Student: The target is Cystatin-A: MAINGLILSAIFQGGFSYQCLIMSGMVGGFGETQPATPEVQDICDEIKPTVEREAGENYAIFKAIKFKKQLVNGINYQIQVSTGGDNCIFLKVYKTFGGELSLSNYQTNKKLDDPFIF

The starting design is an 84-residue minibinder: SLPEEVEAFLRSSEMLAVIKFMVDQLTYKFKKAKKKGDKKMMRLIKNPLEEILRKLKKMPSDDEKRKRKLIREIKKVIKEIEAQ

Structure prediction before any mutation:
Amino acid sequence: MAINGLILSAIFQGGFSYQCLIMSGMVGGFGETQPATPEVQDICDEIKPTVEREAGENYAIFKAIKFKKQLVNGINYQIQVSTGGDNCIFLKVYKTFGGELSLSNYQTNKKLDDPFIF
Amino acid sequence: SLPEEVEAFLRSSEMLAVIKFMVDQLTYKFKKAKKKGDKKMMRLIKNPLEEILRKLKKMPSDDEKRKRKLIREIKKVIKEIEAQ
Repeated sequence: MAINGLILSAIFQGGFSYQCLIMSGMVGGFGETQPATPEVQDICDEIKPTVEREAGENYAIFKAIKFKKQLVNGINYQIQVSTGGDNCIFLKVYKTFGGELSLSNYQTNKKLDDPFIF
Repeated sequence: SLPEEVEAFLRSSEMLAVIKFMVDQLTYKFKKAKKKGDKKMMRLIKNPLEEILRKLKKMPSDDEKRKRKLIREIKKVIKEIEAQ
């Protein structure tokens, strides 16, 4: 899913230079993988009940480790979440521009050193 | 019409979210460059941040409180780069 034409048109009409658009991640898909931030942990905390319900699990540890994000008509996140020890899960979360979250997909039974791909 | 839709989006809180996304990505690039001591990259990152700041200051917005908060955030990052 790519950034839509209205957003691109608004960015262009705003007069941002090409170099600005490239460096700020307006071109291409998912950006580089980053260490988790408090904001990403907040996303994980909010979506945790949904993940637990769909996976049929109860996670005592649910700590974001790293993530990547992509601008669309909102923000797509891919997040690696530690569930304790060497165990983790991968989450795909969609955040609307209004801040509402939905769980797009998840993969359980991952290890910390598994490739971070969906 | 498309021009009217574009002007409305430019004023919207959604546009501020797009700008926040841009600032976040640049801020992360700065943090990496700082960790490496890469002063050339830090100066390169300052340029788009200054551009965003100039544009944002001139943009009318339906959410002036959120706009002012974002301006303060950008200024803080620029000052941190200048201190390097």

How does it sit?

Tutor: Helix 2 supplies most of the interface, setting F21 against target K69, Q70, L71 and I75. Helix 1 rests on the target helix around A10, and helix 3 meets target F16, C20 and M23. All structures and effects on binding here are computed, not measured.

Student: I'm thinking about F21→H, Y28→T, E51→K and I52→V. Worth it?

Tutor: Probably not; binding is predicted to fall sharply. Originally, F21 lies against target L71, Y28 against target P35 and I52 against target F16, while E51 hydrogen-bonds to target S17. The variant has no reliable pose to show which change matters.

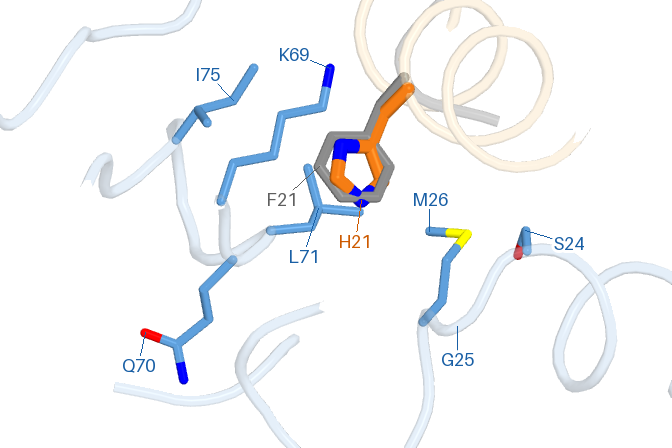
F21→H near target K69, L71 and I75, with the old side chain gray, the new one orange and target residues blue. The close-ups each come from a single predicted structure, whose polar contacts are dashed; the text follows the consensus of the predictions, so the two can differ.

Student: Do A17→Y, F21→D and K32→H make a better binder?

Tutor: No, a much worse one is predicted, with no dependable placement. Aspartate probably suits the greasy patch at target L71 and I75 poorly, though the other mutations may contribute.

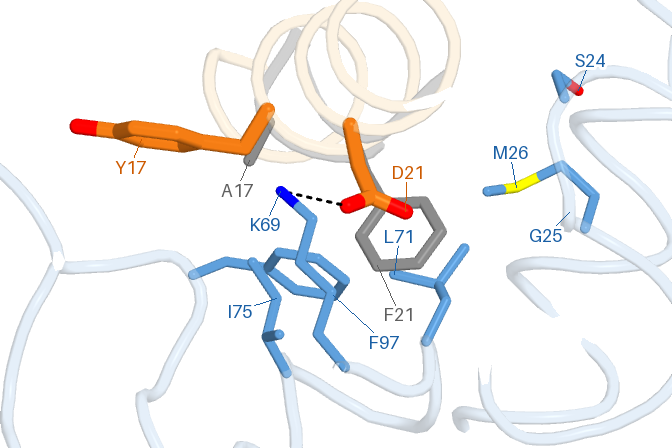
F21→D and A17→Y near target L71, I75 and F97.

Student: What's the verdict on E5→D, F9→S and E14→A?

Tutor: Unfavorable: weaker predicted binding. Serine loses the phenylalanine's contacts with target L6, I7 and A10, and binder V6 also lets go. That suggests the ring helps anchor helix 1.

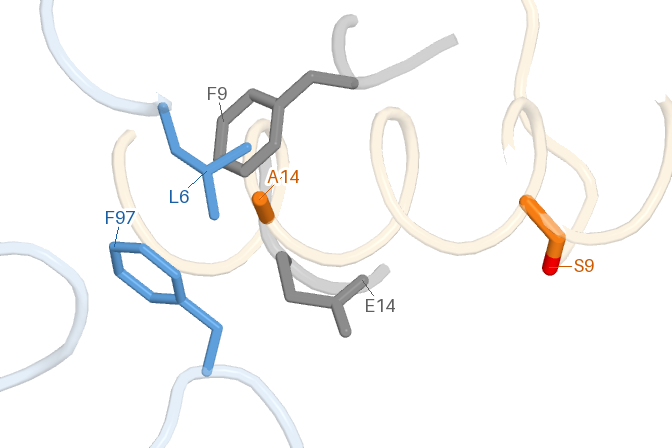
F9→S and E14→A near target L6 and F97, with the old binder overlaid on the new pose.

Student: Is binding worse or better with V6→S, V18→D, F21→M and P48→S?

Tutor: Far worse, by prediction, and the pose is uncertain. V18 normally touches target L71 and F97, so burying a charge there is one plausible cost.

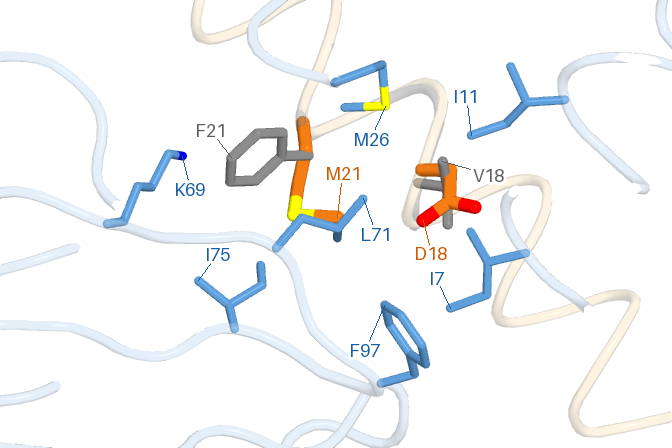
F21→M and V18→D, overlaid on the earlier pose, near target L71 and F97.

Student: Would E14→M, F21→D, M22→Q and D24→R be worthwhile?

Tutor: Probably not; a steep drop is expected. No trustworthy pose emerges, but the mutations make two hydrophobic contact residues polar and replace D24's salt bridge to target K69 with potential repulsion.

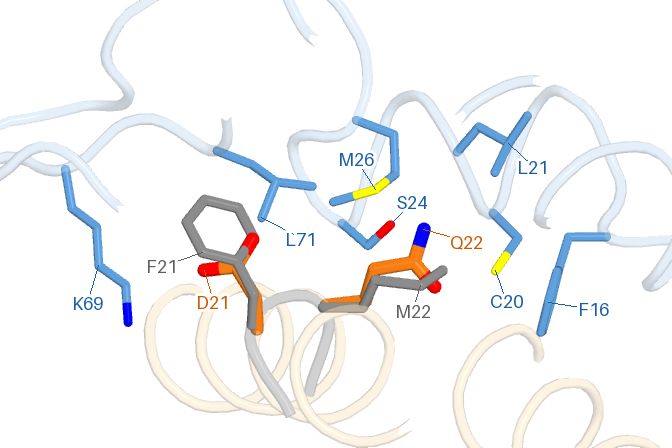
F21→D and M22→Q, overlaid on the earlier pose, near target F16, M26 and L71.

Student: Do E14→D, L26→K, K32→L and P48→W improve the binder?

Tutor: No, it is predicted to be worse. Position 26 loses target S24, position 48 loses target M23, and leucine cannot keep the salt bridge to target E32. E51's hydrogen bonds to target S17 also disappear.

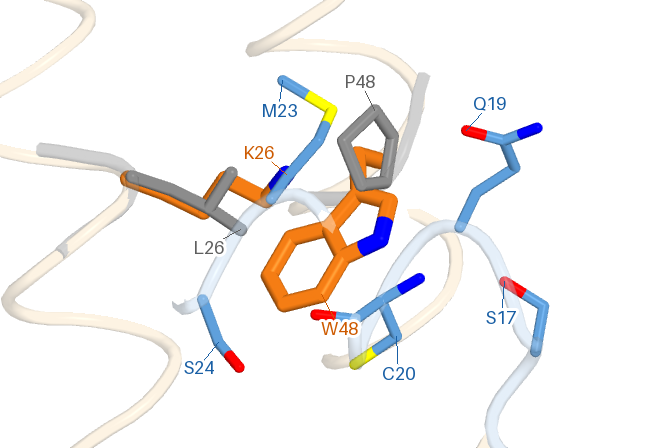
L26→K and P48→W near target C20, M23 and S24.

Student: How do E14→A and I45→V come out?

Tutor: Favorably: stronger predicted binding, making this the baseline for further mutations. Position 14 still touches target F97, and position 45 still grazes target M23, so their contacts don't explain the gain. Elsewhere, V6 picks up target L6, and Q25 target K69.

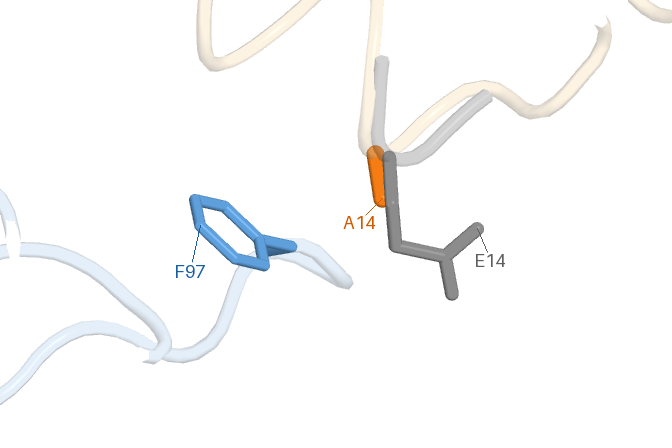
E14→A beside target F97.

Student: Worse or better with Q25→N, K36→A and P48→S?

Tutor: Neither; predicted binding is about the same, so the baseline stays. The shorter amide at 25 trades a hydrogen bond to target Q34 for one to the backbone of target S24. Position 48 keeps target C20 but loses target M23, and position 36 makes no steady contact either way.

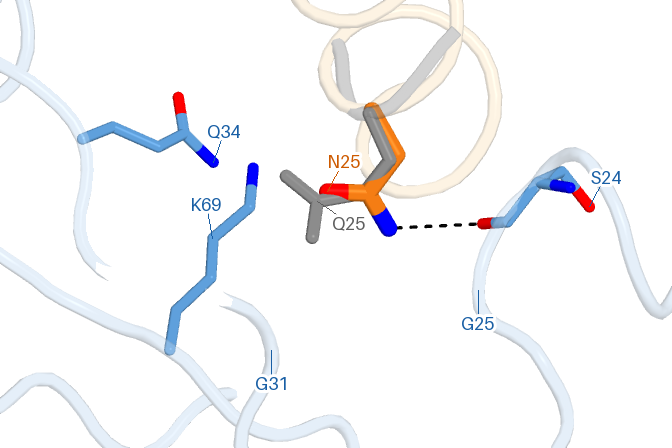
Q25→N near target S24, Q34 and K69.

Student: I'm considering L10→Q, Q25→N, P48→S and K55→N. Worth it?

Tutor: Probably, yes. A gain is predicted, and all four join the baseline. Q10 stays against target A10 and adds a hydrogen bond to its backbone, which leucine's side chain cannot do. N55 keeps the lysine's hydrogen bond to the backbone of target G15. The other two mutations appeared in the preceding neutral variant, which points toward position 10 or 55 without isolating either.

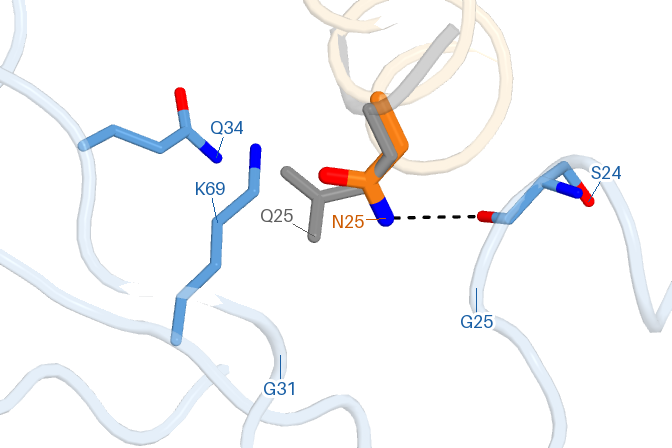
Q25→N with target S24, G25 and Q34.

Student: Do A14→I, L26→M, K29→L and I52→Y make it a better binder?

Tutor: No, a far worse one in the prediction. All four keep their partners, and Y52 even hydrogen-bonds to the backbone of target C20. However, V18 loses target L71 and Y28 loses target P35, so perhaps the added bulk shifts helix 2.

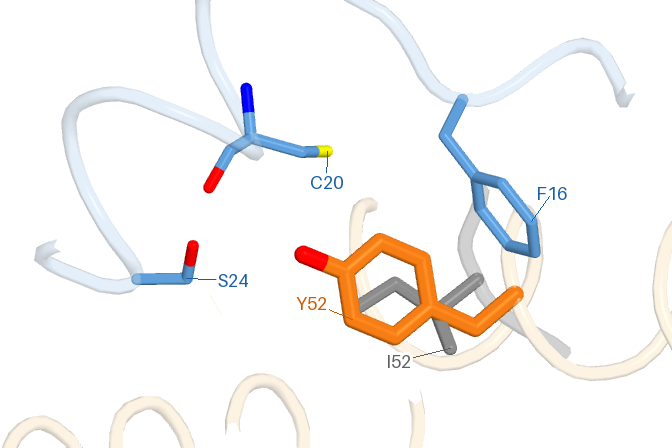
I52→Y near target F16, C20 and S24.

Student: What's the binding verdict on E5→V, K32→F and V45→W?

Tutor: Unfavorable: much weaker modelled binding. V5 and W45 make fuller contact with target L6 and M23, respectively, but F32 leaves target E32. K29 takes over that salt bridge and loses target M23. Extra hydrophobic contact apparently doesn't compensate for the rearrangement.

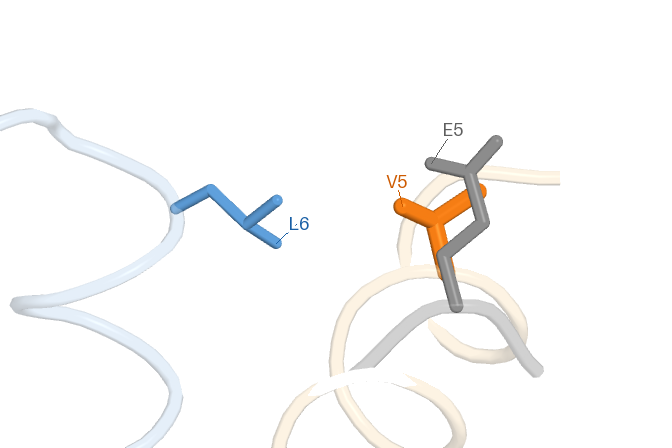
E5→V beside target L6.

Student: Is binding worse or better with V6→F, K32→S, L44→F and N55→R?

Tutor: Much worse, as computed, with no convincing pose. The baseline's V6 fits against target L6, S9, A10 and Q13, where a ring might be crowded. Serine also cannot form K32's salt bridge.

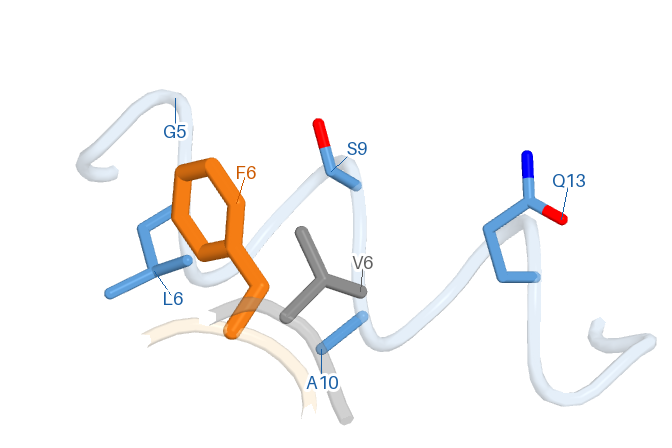
V6→F, overlaid on the earlier pose, near target S9, A10 and Q13.

Student: Are Q10→L, I19→V and M22→R worth making?

Tutor: Probably not; predicted binding falls steeply, and the binder sits differently. M22 lies against target S24 and M26, whereas arginine only brushes target F12 and Q13. Q10's hydrogen bond goes, and position 19 moves from target F16 to F12. A charge may be unwelcome in methionine's place.

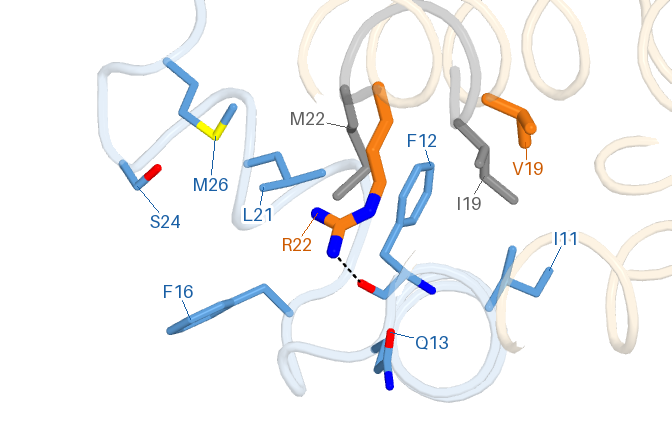
M22→R and I19→V near target F12, F16 and M26.

Student: Do M15→F, V18→W, F21→V and K32→D give a better binder?

Tutor: No, a much poorer one is expected. W18 reaches target I7 and V72, but V21 loses the ring's contacts with target M26, K69 and Q70. D32 also puts a negative charge beside target E32, probably turning attraction into repulsion.

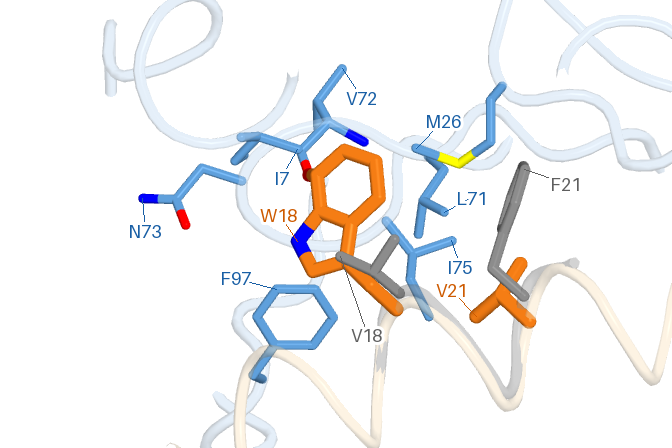
V18→W and F21→V near target M26, L71, I75 and F97.

Student: And the verdict on A17→E, V18→I and I52→V?

Tutor: Favorable: stronger predicted binding, so this becomes the baseline. I18 retains target M26, L71 and F97 while losing target I11, and N25 gains a hydrogen bond to target Q34. Isoleucine may fill that hydrophobic patch better. Yet V52 loses target C20, and E17, still against target F97, nears the like charge of target E39, so the contacts offer only a partial explanation.

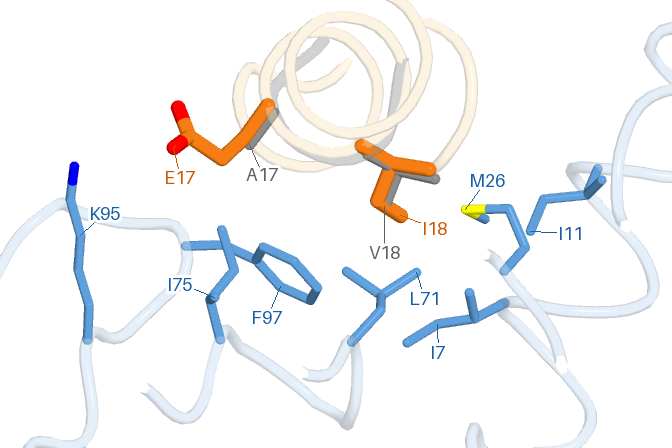
V18→I and A17→E near target M26, L71, K95 and F97.

Student: Worse or better with E5→L, I19→A, K32→R and N55→D?

Tutor: Far worse, the prediction says. R32 preserves the salt bridge, but A19 no longer reaches target F16, and D55 loses the hydrogen bond to target G15. Helix 1 sheds contacts too. A looser hold on that target loop may contribute.

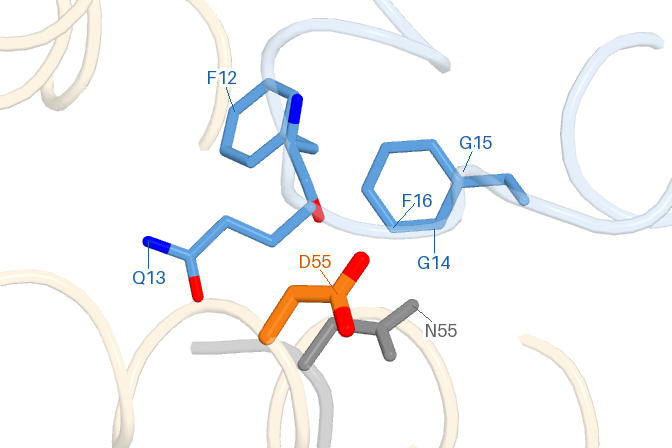
N55→D near target G14, G15 and F16.

Student: What about K29→M and K32→Q? Worth it?

Tutor: Probably not; binding is expected to fall. M29 keeps the contact with target M23, but neutral Q32 gives up the salt bridge to target E32, and N25 loses its hydrogen bond to target Q34. Those polar losses are a plausible cause.

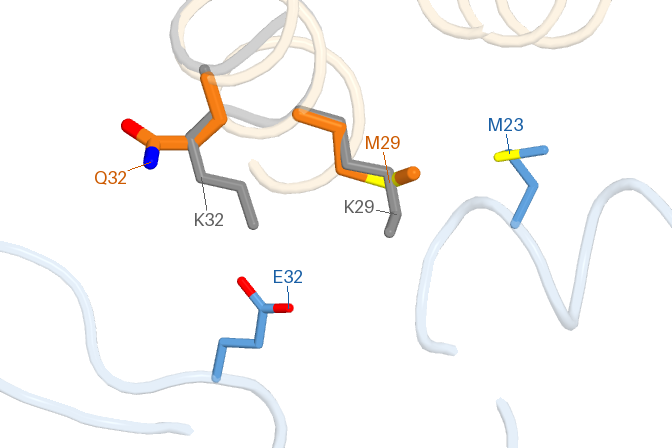
K29→M and K32→Q near target M23 and E32.

Student: Which design is best overall?

Tutor: The one carrying L10→Q, E14→A, A17→E, V18→I, Q25→N, I45→V, P48→S, I52→V and K55→N. Its interface is confidently modelled, and it is predicted to bind far better than the start.

Its sequence is: SLPEEVEAFQRSSAMLEIIKFMVDNLTYKFKKAKKKGDKKMMRLVKNSLEEVLRNLKKMPSDDEKRKRKLIREIKKVIKEIEAQ

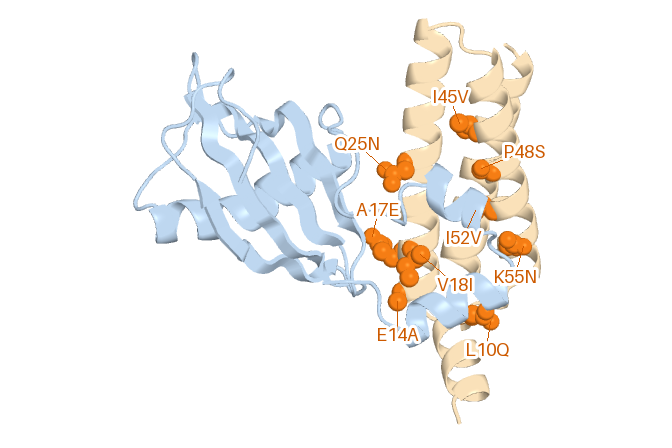
The final complex, with the target pale blue, the binder pale orange and side chains that differ from the start as orange spheres.

Student: So what does this target want from a binder?

Tutor: The predictions favor a hydrophobic center on helix 2: phenylalanine at 21 against target L71 and I75, a branched aliphatic residue at 18 against target M26 and F97, and I19 and M22 against target F16. On helix 1, they favor compact V6 and aromatic F9.

Around that center, they favor hydrogen bonds: amides at 10, 25 and 55 to the target backbone at A10, S24 and G15, and glutamate at 51 to target S17. A positive residue at 32 complements target E32.

Since the mutations came in groups, each preference is an inference. Still, the predictions argue against replacing F21, putting charges at 18 or 22, shrinking 9 or 19, adding large rings at 6, 45, 48 or 52, and removing the positive charge at 32.